A tyrosine in a loop, followed in sequence by a lysine and a methionine, is the landmark of the site considered here on a bacterial DUF1801 domain-containing protein. The binder is an antibody Fv. All the structures and effects described are computational predictions, assessed at the interface, and none has been measured.

The target sequence is: MTVHPGDLSVEAYLAAVPEQRRPALERLRELVHQHLPDHVEDMTYKMPSYSANGQVEVAFASQKQYISVYFLLPSVMQQHHDRLQGHNYGKCCLRFSHPDRIDWPLLADLLVTTRSAEDRSCS

The starting Fv is: VH: QVQLVQSGGEVKKPGASVKVSCKASGYSSNINFFSWVRQAPGQGLEWMGWIIDLFELEKYAQKVQGRVSMTIDTHTSTANMELRSLRSDDTAVYYCAKLSGGGNNNLSTLTMAVWGQGTTVTVSS VL: DVVMTQSPLSLPVTLGQPASISCRSSQSLLDSKGNTVLSWFQQRPGQSPRRLIYKASNRDSGVPDRFSGSGSGTDFTLKISRVEAEDVGVYYCMQNLSDSWTFGGGTKVEIK

Predicted structure:
Amino acid sequence: MTVHPGDLSVEAYLAAVPEQRRPALERLRELVHQHLPDHVEDMTYKMPSYSANGQVEVAFASQKQYISVYFLLPSVMQQHHDRLQGHNYGKCCLRFSHPDRIDWPLLADLLVTTRSAEDRSCS
Amino acid sequence: QVQLVQSGGEVKKPGASVKVSCKASGYSSNINFFSWVRQAPGQGLEWMGWIIDLFELEKYAQKVQGRVSMTIDTHTSTANMELRSLRSDDTAVYYCAKLSGGGNNNLSTLTMAVWGQGTTVTVSS
Amino acid sequence: DVVMTQSPLSLPVTLGQPASISCRSSQSLLDSKGNTVLSWFQQRPGQSPRRLIYKASNRDSGVPDRFSGSGSGTDFTLKISRVEAEDVGVYYCMQNLSDSWTFGGGTKVEIK
């Protein structure tokens, strides 16, 4: 099967990321499916994106300098503030400079918090 | 609801740079997804690039790759486009646009829903 | 890059009559989720462009119902059921299926 340049899918995205990052991003995709089985997966923001009720709540990407994971419900990151210490984080994102630095237990907990969240809007 | 107001027109010499700004009002989203489009006199629309600030993503059209930079200042809700090493064929009206798919969330179909008024850039020797 | 070809280049129309504008892409615009990633824009003389249609057939808010879009795969059509004086301008199709977006060359609608 020939992949057209215009066929943007999560599979095509993962095939195009740097080889050294691909296993980690595939594992991240699996982790998101495990914890958010009812979220819709697509490429809404030009990266693997996961929606509930038409709103993207999680996304991740291979960026130039790091792997980024986005938690777009602001209460999710806030509930885990003490565990963010020592990580590179922003208001709605966690950044990992290398696959070996990924904090898989933290990501799993953030996904569990996303699944159970009562507030479904990012303010 | 959302309005985009662009900076004023400019006259530049070849080799100079230009920076066009685009201020959004009525904006309430944490996600800023903007595109820039230009139109040379008597010509069609030419896409220049897009930028998503929160996700630190941008893509530039091949024709301007290496000469263009796009940024968003979230404090002022202002998108900026800089085009360097200007040539006479960069003379155009430059538009900013904010992307939407017609609802709260949209799949890969986000496109330019709200447009600025345009900024005329004239490059003459 | 995906090439977008519009026809006709110029379309003189009589007020109150229908108009039809064609757009063809060099590749399918169907994404992996079944969406057709094609938009139509209108540019009236001296004005900024305005989005009319997204996803090939969905009218944007505030767009009159005399505008309709159709098509799939590589062949797309914008129809105006009854042309009004305010419909004068240039119409562009655009694909954003790929990361590099492309416009068609435009179709100028004029009242004859």
């Amino acid at each position: 099967m020939t992949v057209h340049p215009g066929d943007l899918s999560v599979e095509a995205y993962l095939a195009a990321v740097p080889e050294q990052r691909r296993p980690a991003l595939e594992r991240l995709r699996e982790l998101v499916h495990q914890h958010l089985p009812d979220h819709v997966e697509d490429m809404t923001y030009k990266m693997p994106s996961y929606s509930a009720n038409g709103q993207v709540e999680v996304a991740f990407a291979s960026q130039k300098q790091y792997i980024s994971v986005y938690f777009l419900l602001p209460s999710v990151m806030q509930q885990h503030h003490d565990r963010l210490q020592g990580h590179n984080y922003g208001k709605c994102c966690l950044r990992f400079s290398h696959p070996d630095r990924i904090d898989w237990p933290l990501l799993a907990d953030l996904l569990v918090t996303t699944r159970s969240a009562e507030d479904r809007s990012c303010s | 609801q959302v309005q985009l107001v662009q900076s004023g027109g400019e006259v530049k010499k070849p080799g100079a740079s230009v920076k066009v700004s685009c201020k959004a009002s009525g904006y309430s989203s944490n996600i800023n997804f903007f595109s820039w489009v230009r139109q040379a006199p008597g010509q069609g629309l030419e896409w220049m690039g897009w930028i998503i600030d929160l996700f630190e993503l941008e893509k530039y059209a091949q024709k301007v790759q290496g000469r263009v930079s796009m940024t968003i200042d979230t404090h002022t809700s202002t998108a900026n486009m800089e085009l360097r090493s200007l040539r006479s064929d960069d003379t155009a009206v430059y538009y900013c646009a904010k992307l939407s798919g017609g609802g709260n969330n949209n799949l890969s179909t986000l496109t330019m829903a709200v447009w600025g008024q345009g900024t005329t850039v004239t490059v003459s020797s | 890059d995906v090439v977008m070809t519009q026809s006709p280049l110029s379309l003189p129309v009589t007020l109150g009559q229908p108009a039809s504008i064609s757009c063809r892409s060099s590749q399918s615009l169907l994404d992996s989720k079944g969406n057709t990633v094609l938009s139509w824009f209108q540019q009236r003389p001296g004005q900024s462009p305005r989005r009319l249609i997204y996803k090939a057939s969905n009218r944007d808010s505030g767009v009159p119902d005399r505008f309709s879009g159709s098509g799939s795969g590589t062949d797309f059509t914008l129809k105006i059921s009854r042309v009004e004086a305010e419909d004068v301008g240039v119409y562009y199709c655009m694909q954003n299926l790929s990361d590099s977006w492309t416009f068609g060359g435009g179709t100028k609608v004029e009242i004859k």

Numbering is sequential along each chain and follows no antibody scheme. Binder residues carry the prefix VH or VL, and unprefixed residues belong to the target.

In the starting model, the landmark Tyr45 lies against VH Ile31, VH Phe55 and VH Leu110. Its neighbours Lys46 and Met47 meet VH Trp50 and VH Leu57, respectively. This design is the initial running best, and each mutant is made from the running best and compared with it.

The change VL L30F, in CDR-L1, is predicted to be neutral. Neither leucine nor phenylalanine makes a lasting contact with the target, so the added ring has no evident partner. Elsewhere VH Phe33 settles against Tyr45, without benefit to the ranking, and the change is not kept.

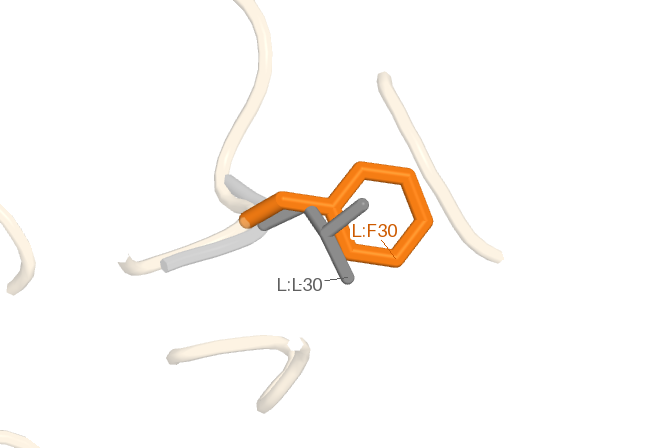
VL L30F, with the old binder laid onto the new pose, in a scheme of gray for the old side chain, orange for the new and blue for target residues, though none is near enough to draw here. Each close-up shows one of several predicted models, with close polar atoms joined by dashes; the text follows the consensus of the predictions, so the two can differ.

With VH L54W, in CDR-H2, the mutant ranks lower. The leucine only grazes Tyr70 and Leu72, which might suggest room for something larger, but the tryptophan mutant has no reliably predicted binding mode. The rigid indole may be too bulky for this spot, and leucine stays.

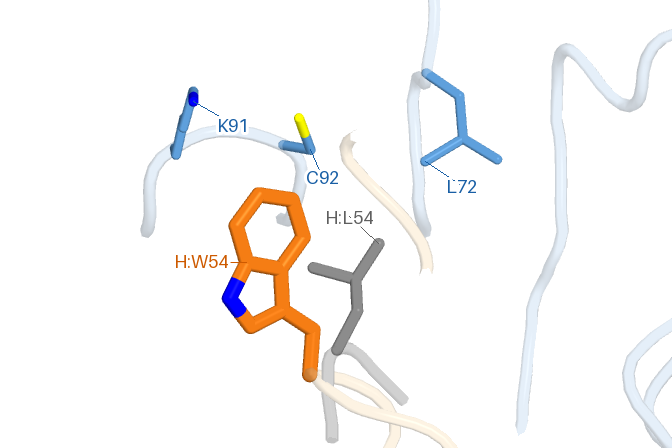
VH L54W beside the target's Leu72, Lys91 and Cys92.

VH F33Q, in CDR-H1, leaves the ranking essentially unchanged. The phenylalanine brushes Lys46, while the glutamine holds no consistent contact. The ring therefore seems to contribute little, and the running best remains the starting design.

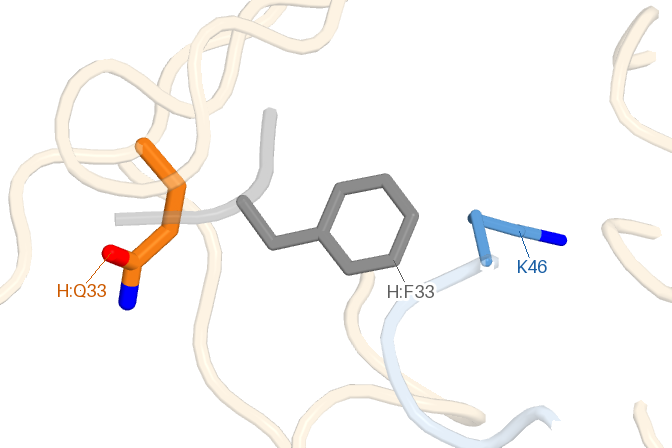
VH F33Q near the target's Lys46.

The mutant VH L57K is expected to be a weaker binder. This CDR-H2 leucine rests on Met47, a pairing of nonpolar side chains, and with lysine the pose becomes uncertain. A plausible reading is that lysine gives up the branched hydrophobic surface while bringing a positive charge near Lys46. It is set aside.

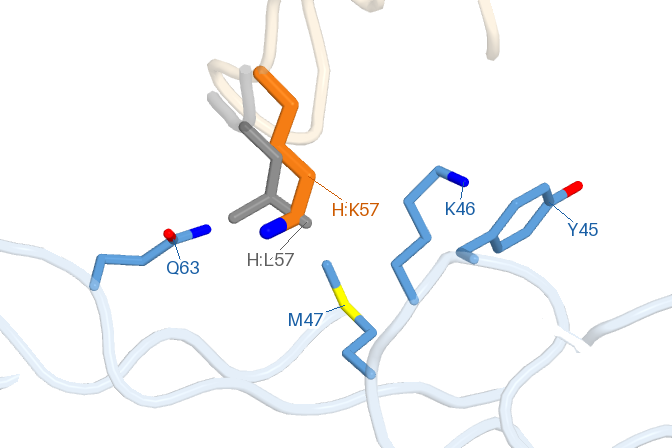
VH L57K with the target's Tyr45, Lys46, Met47 and Gln63.

Next door, VH F55M is predicted to be deleterious. The phenylalanine nestles among Tyr45, Met47, Tyr70 and Leu72, and its backbone forms hydrogen bonds with Gln63 and Tyr70. The methionine mutant cannot be placed on the target with confidence. Hydrophobicity alone is apparently insufficient, perhaps because a flexible chain cannot fill this space as a flat ring does. Phenylalanine is retained.

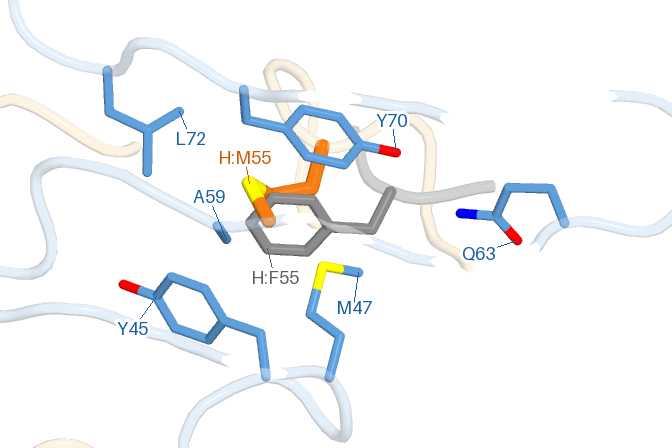
VH F55M among the target's Tyr45, Met47, Ala59, Gln63, Tyr70 and Leu72.

VH F55Y ranks far lower than the running best. It preserves the ring and adds only a hydroxyl, yet no dependable pose emerges. The hydroxyl may crowd the nonpolar cluster, or be buried there without a hydrogen-bond partner. Read alongside methionine, this rejected change suggests that both shape and nonpolar character matter.

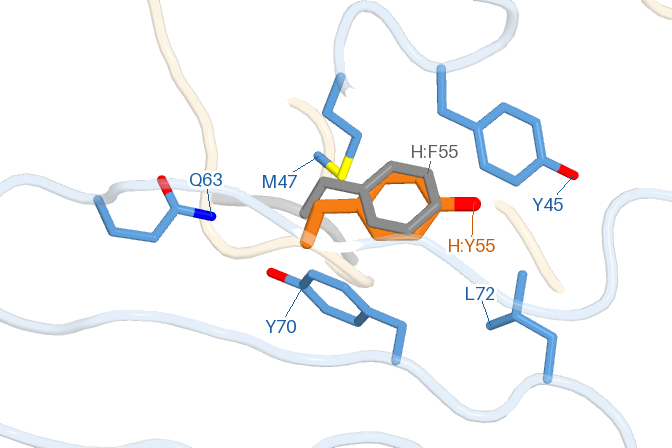
VH F55Y among the target's Tyr45, Met47, Gln63, Tyr70 and Leu72.

For VH L54Y, the prediction is a weaker binder. The light touch of leucine on Tyr70 and Leu72 gives way to an ill-defined complex, as it does with tryptophan. Large aromatic side chains seem to fit poorly here, and the change is dropped.

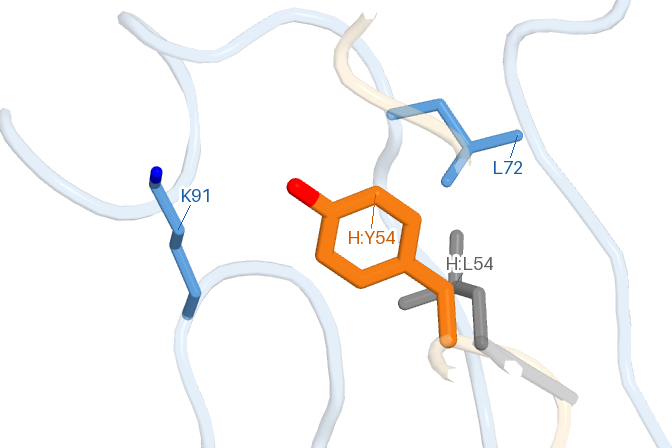
VH L54Y beside the target's Leu72 and Lys91.

In CDR-L3, VL D99L is predicted to be neutral. The aspartate lies just within reach of Lys46, whereas leucine rests against it. Lysine has a hydrocarbon stem as well as a charged tip, so nonpolar contact may simply offset the loss of a loose electrostatic attraction. Aspartate remains.

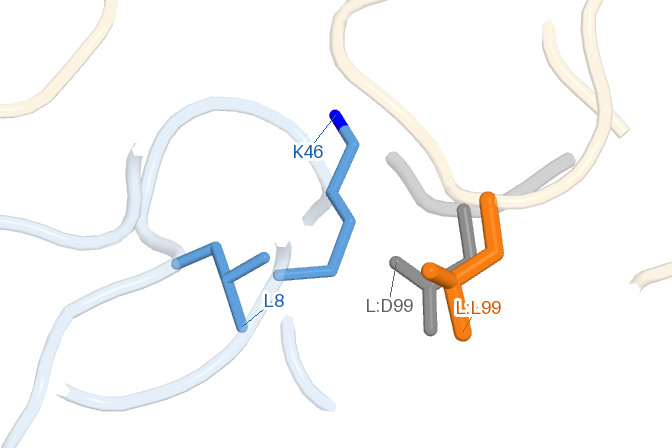
VL D99L with the target's Leu8 and Lys46.

Combining VH F33Q with VH N106Y gives a mutant that ranks higher. VH Gln33 again gives up the faint contact with Lys46. In CDR-H3, VH Asn106 has no settled partner, but the tyrosine replacing it lies across Thr44, Gly54 and Val56. Such a surface suits a ring, since glycine has no side chain to obstruct a close approach. The pose also shifts, bringing VH Leu107 onto Lys46 and letting VL Gln27 hydrogen-bond to His4. Because VH F33Q alone is neutral, the tyrosine is the likelier source of the gain, although it is not tested separately. Both changes enter the running best.

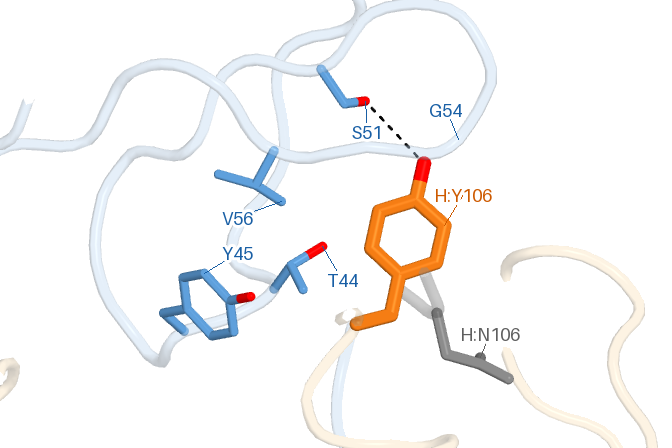
VH N106Y with the target's Thr44, Tyr45, Ser51, Gly54 and Val56.

On this new background, VH F55M together with VH Y106K is predicted to be strongly deleterious. The mutant loses one ring from the cluster around Met47 and Tyr70 and another from the surface around Gly54, and its pose is unreliable. VH F55M is already unfavorable in the starting design, so the cost of the lysine itself is unknown. Neither change is kept.

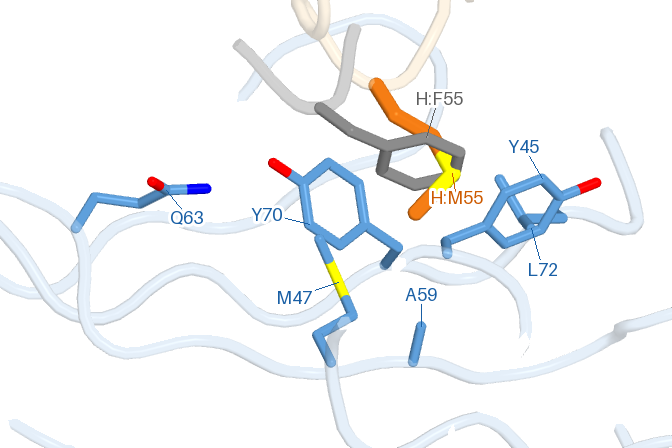
VH F55M among the target's Tyr45, Met47, Ala59, Gln63, Tyr70 and Leu72.

The pair VH E56R and VH N105I ranks lower. In CDR-H2, the glutamate leans on Tyr66 and hydrogen-bonds to it. Arginine keeps a hydrogen bond but places its positive charge close to Arg95, the glutamate's salt-bridge partner in the starting model. In CDR-H3, isoleucine preserves the asparagine's backbone hydrogen bond to Tyr45 and adds nonpolar contact with that residue, as does VH Leu57.

Meanwhile, the hydrogen bonds from VH Phe55 to Gln63 and from VL Gln27 to His4 disappear, along with the contact between VH Leu107 and Lys46. Charge repulsion is a reasonable suspect, but the effects of the two changes cannot be separated, and both are discarded.

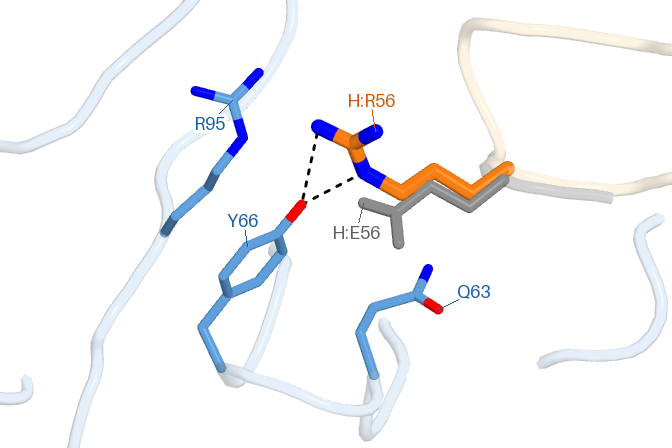
VH E56R with the target's Gln63, Tyr66 and Arg95.

VH L57G is expected to make a much weaker binder. In the running best this leucine lies against Lys46, and with glycine no trustworthy pose is found. Removing the side chain probably leaves a gap and may loosen CDR-H2. Leucine stays, and a need for its nonpolar bulk would also account for the lysine result.

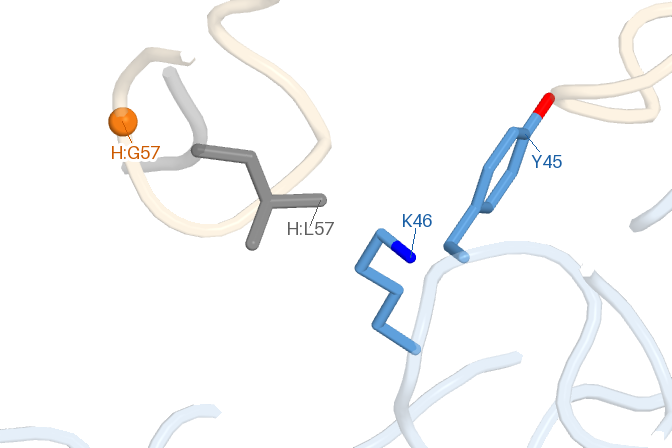
VH L57G, laid onto the earlier design's pose, with the target's Tyr45 and Lys46.

A mutant carrying VH I31Y and VH L57A ranks much lower. The CDR-H1 isoleucine by now only skims Tyr45, while the leucine supplies its contact with Lys46, and replacing both leaves the binding mode unresolved. The outcome fits the other substitutions of VH Leu57, but the added tyrosine could also be responsible. Both changes are left behind.

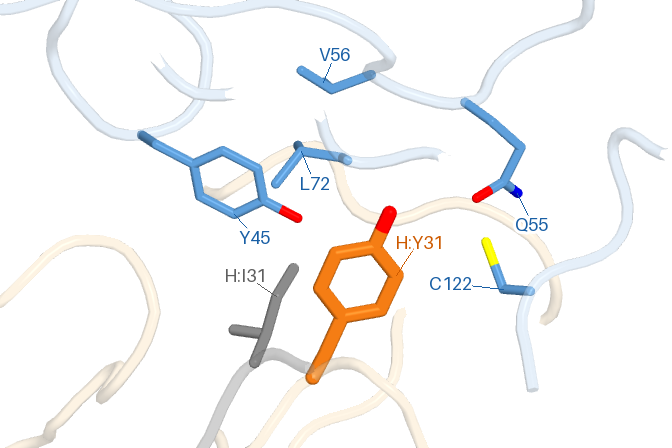
VH I31Y with the target's Tyr45, Gln55, Val56, Leu72 and Cys122.

The change VL K33H, in CDR-L1, is predicted to be beneficial. Lysine lies along Asp42 and forms a salt bridge with it, whereas histidine engages the same residue through a hydrogen bond. Elsewhere, VH Ile52 and VH Leu57 close onto Tyr45 and VH Asn105 meets Gln55, while the bond between VL Gln27 and His4 is lost. Exposed salt bridges are often worth little, and the shorter histidine may allow a better overall fit while still satisfying Asp42. This mutant becomes the running best.

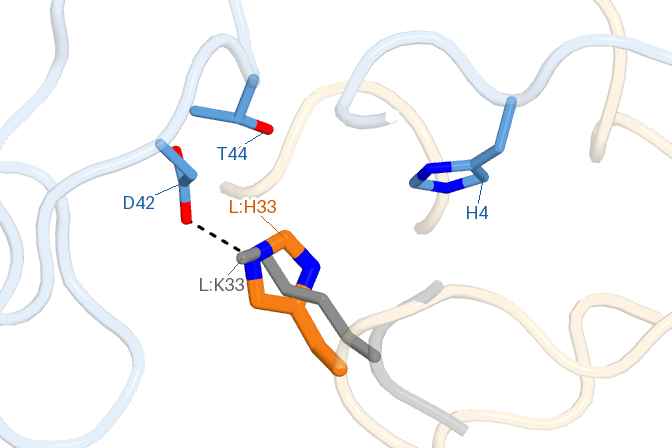
VL K33H with the target's His4, Asp42 and Thr44.

With VL N96T, in CDR-L3, the design is expected to be a stronger binder. Neither asparagine nor threonine makes a persistent contact with the target, so the contacts do not explain the gain. The change is carried forward.

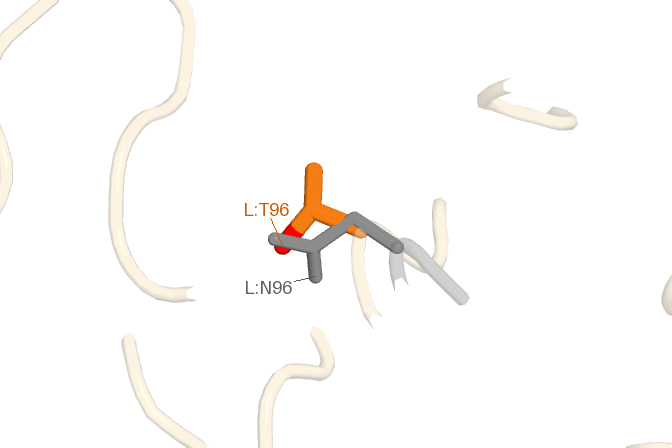
VL N96T, with no target residue near enough to be drawn.

The best design overall thus carries VH F33Q, VH N106Y, VL K33H and VL N96T. It ranks far higher than the starting Fv, and its interface is predicted with confidence.

Its sequence is: VH: QVQLVQSGGEVKKPGASVKVSCKASGYSSNINQFSWVRQAPGQGLEWMGWIIDLFELEKYAQKVQGRVSMTIDTHTSTANMELRSLRSDDTAVYYCAKLSGGGNNYLSTLTMAVWGQGTTVTVSS VL: DVVMTQSPLSLPVTLGQPASISCRSSQSLLDSHGNTVLSWFQQRPGQSPRRLIYKASNRDSGVPDRFSGSGSGTDFTLKISRVEAEDVGVYYCMQTLSDSWTFGGGTKVEIK

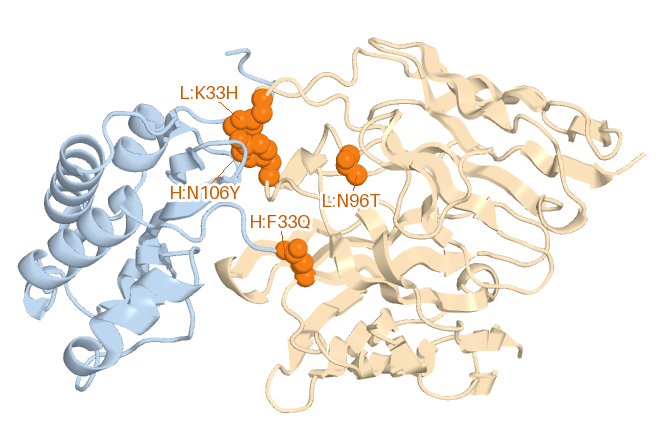
The whole final complex, with the target pale blue, the binder pale orange and the side chains that differ from the start shown as orange spheres.

For this target, the predictions favor nonpolar side chains gathered around Tyr45, supplied in the final model by VH Ile52, VH Phe55, VH Leu57 and VH Leu107. VH Phe55 also reaches Met47, Tyr70 and Leu72, and is preferred to both methionine and tyrosine. On either side of it leucine is favored, at VH 54 against Tyr70 and Cys92 and at VH 57 against Tyr45 and Lys46. Large aromatics are best avoided at VH 54, as are lysine and very small residues at VH 57.

A second patch, formed by Thr44, Ser51, Gly54 and Val56, appears to suit the tyrosine at VH 106, with the preceding CDR-H3 residues hydrogen-bonding to Tyr45, Gly54, Gln55 and Val56. Around these patches, the favored design uses polar partners: histidine at VL 33 for Asp42, and glutamate at VH 56 for Tyr66, where a positive charge near Arg95 is probably unwelcome. VL Asp99 ends up in a salt bridge with Lys46, although leucine does about as well there in the starting design. Threonine is preferred at VL 96 for reasons the contacts leave open.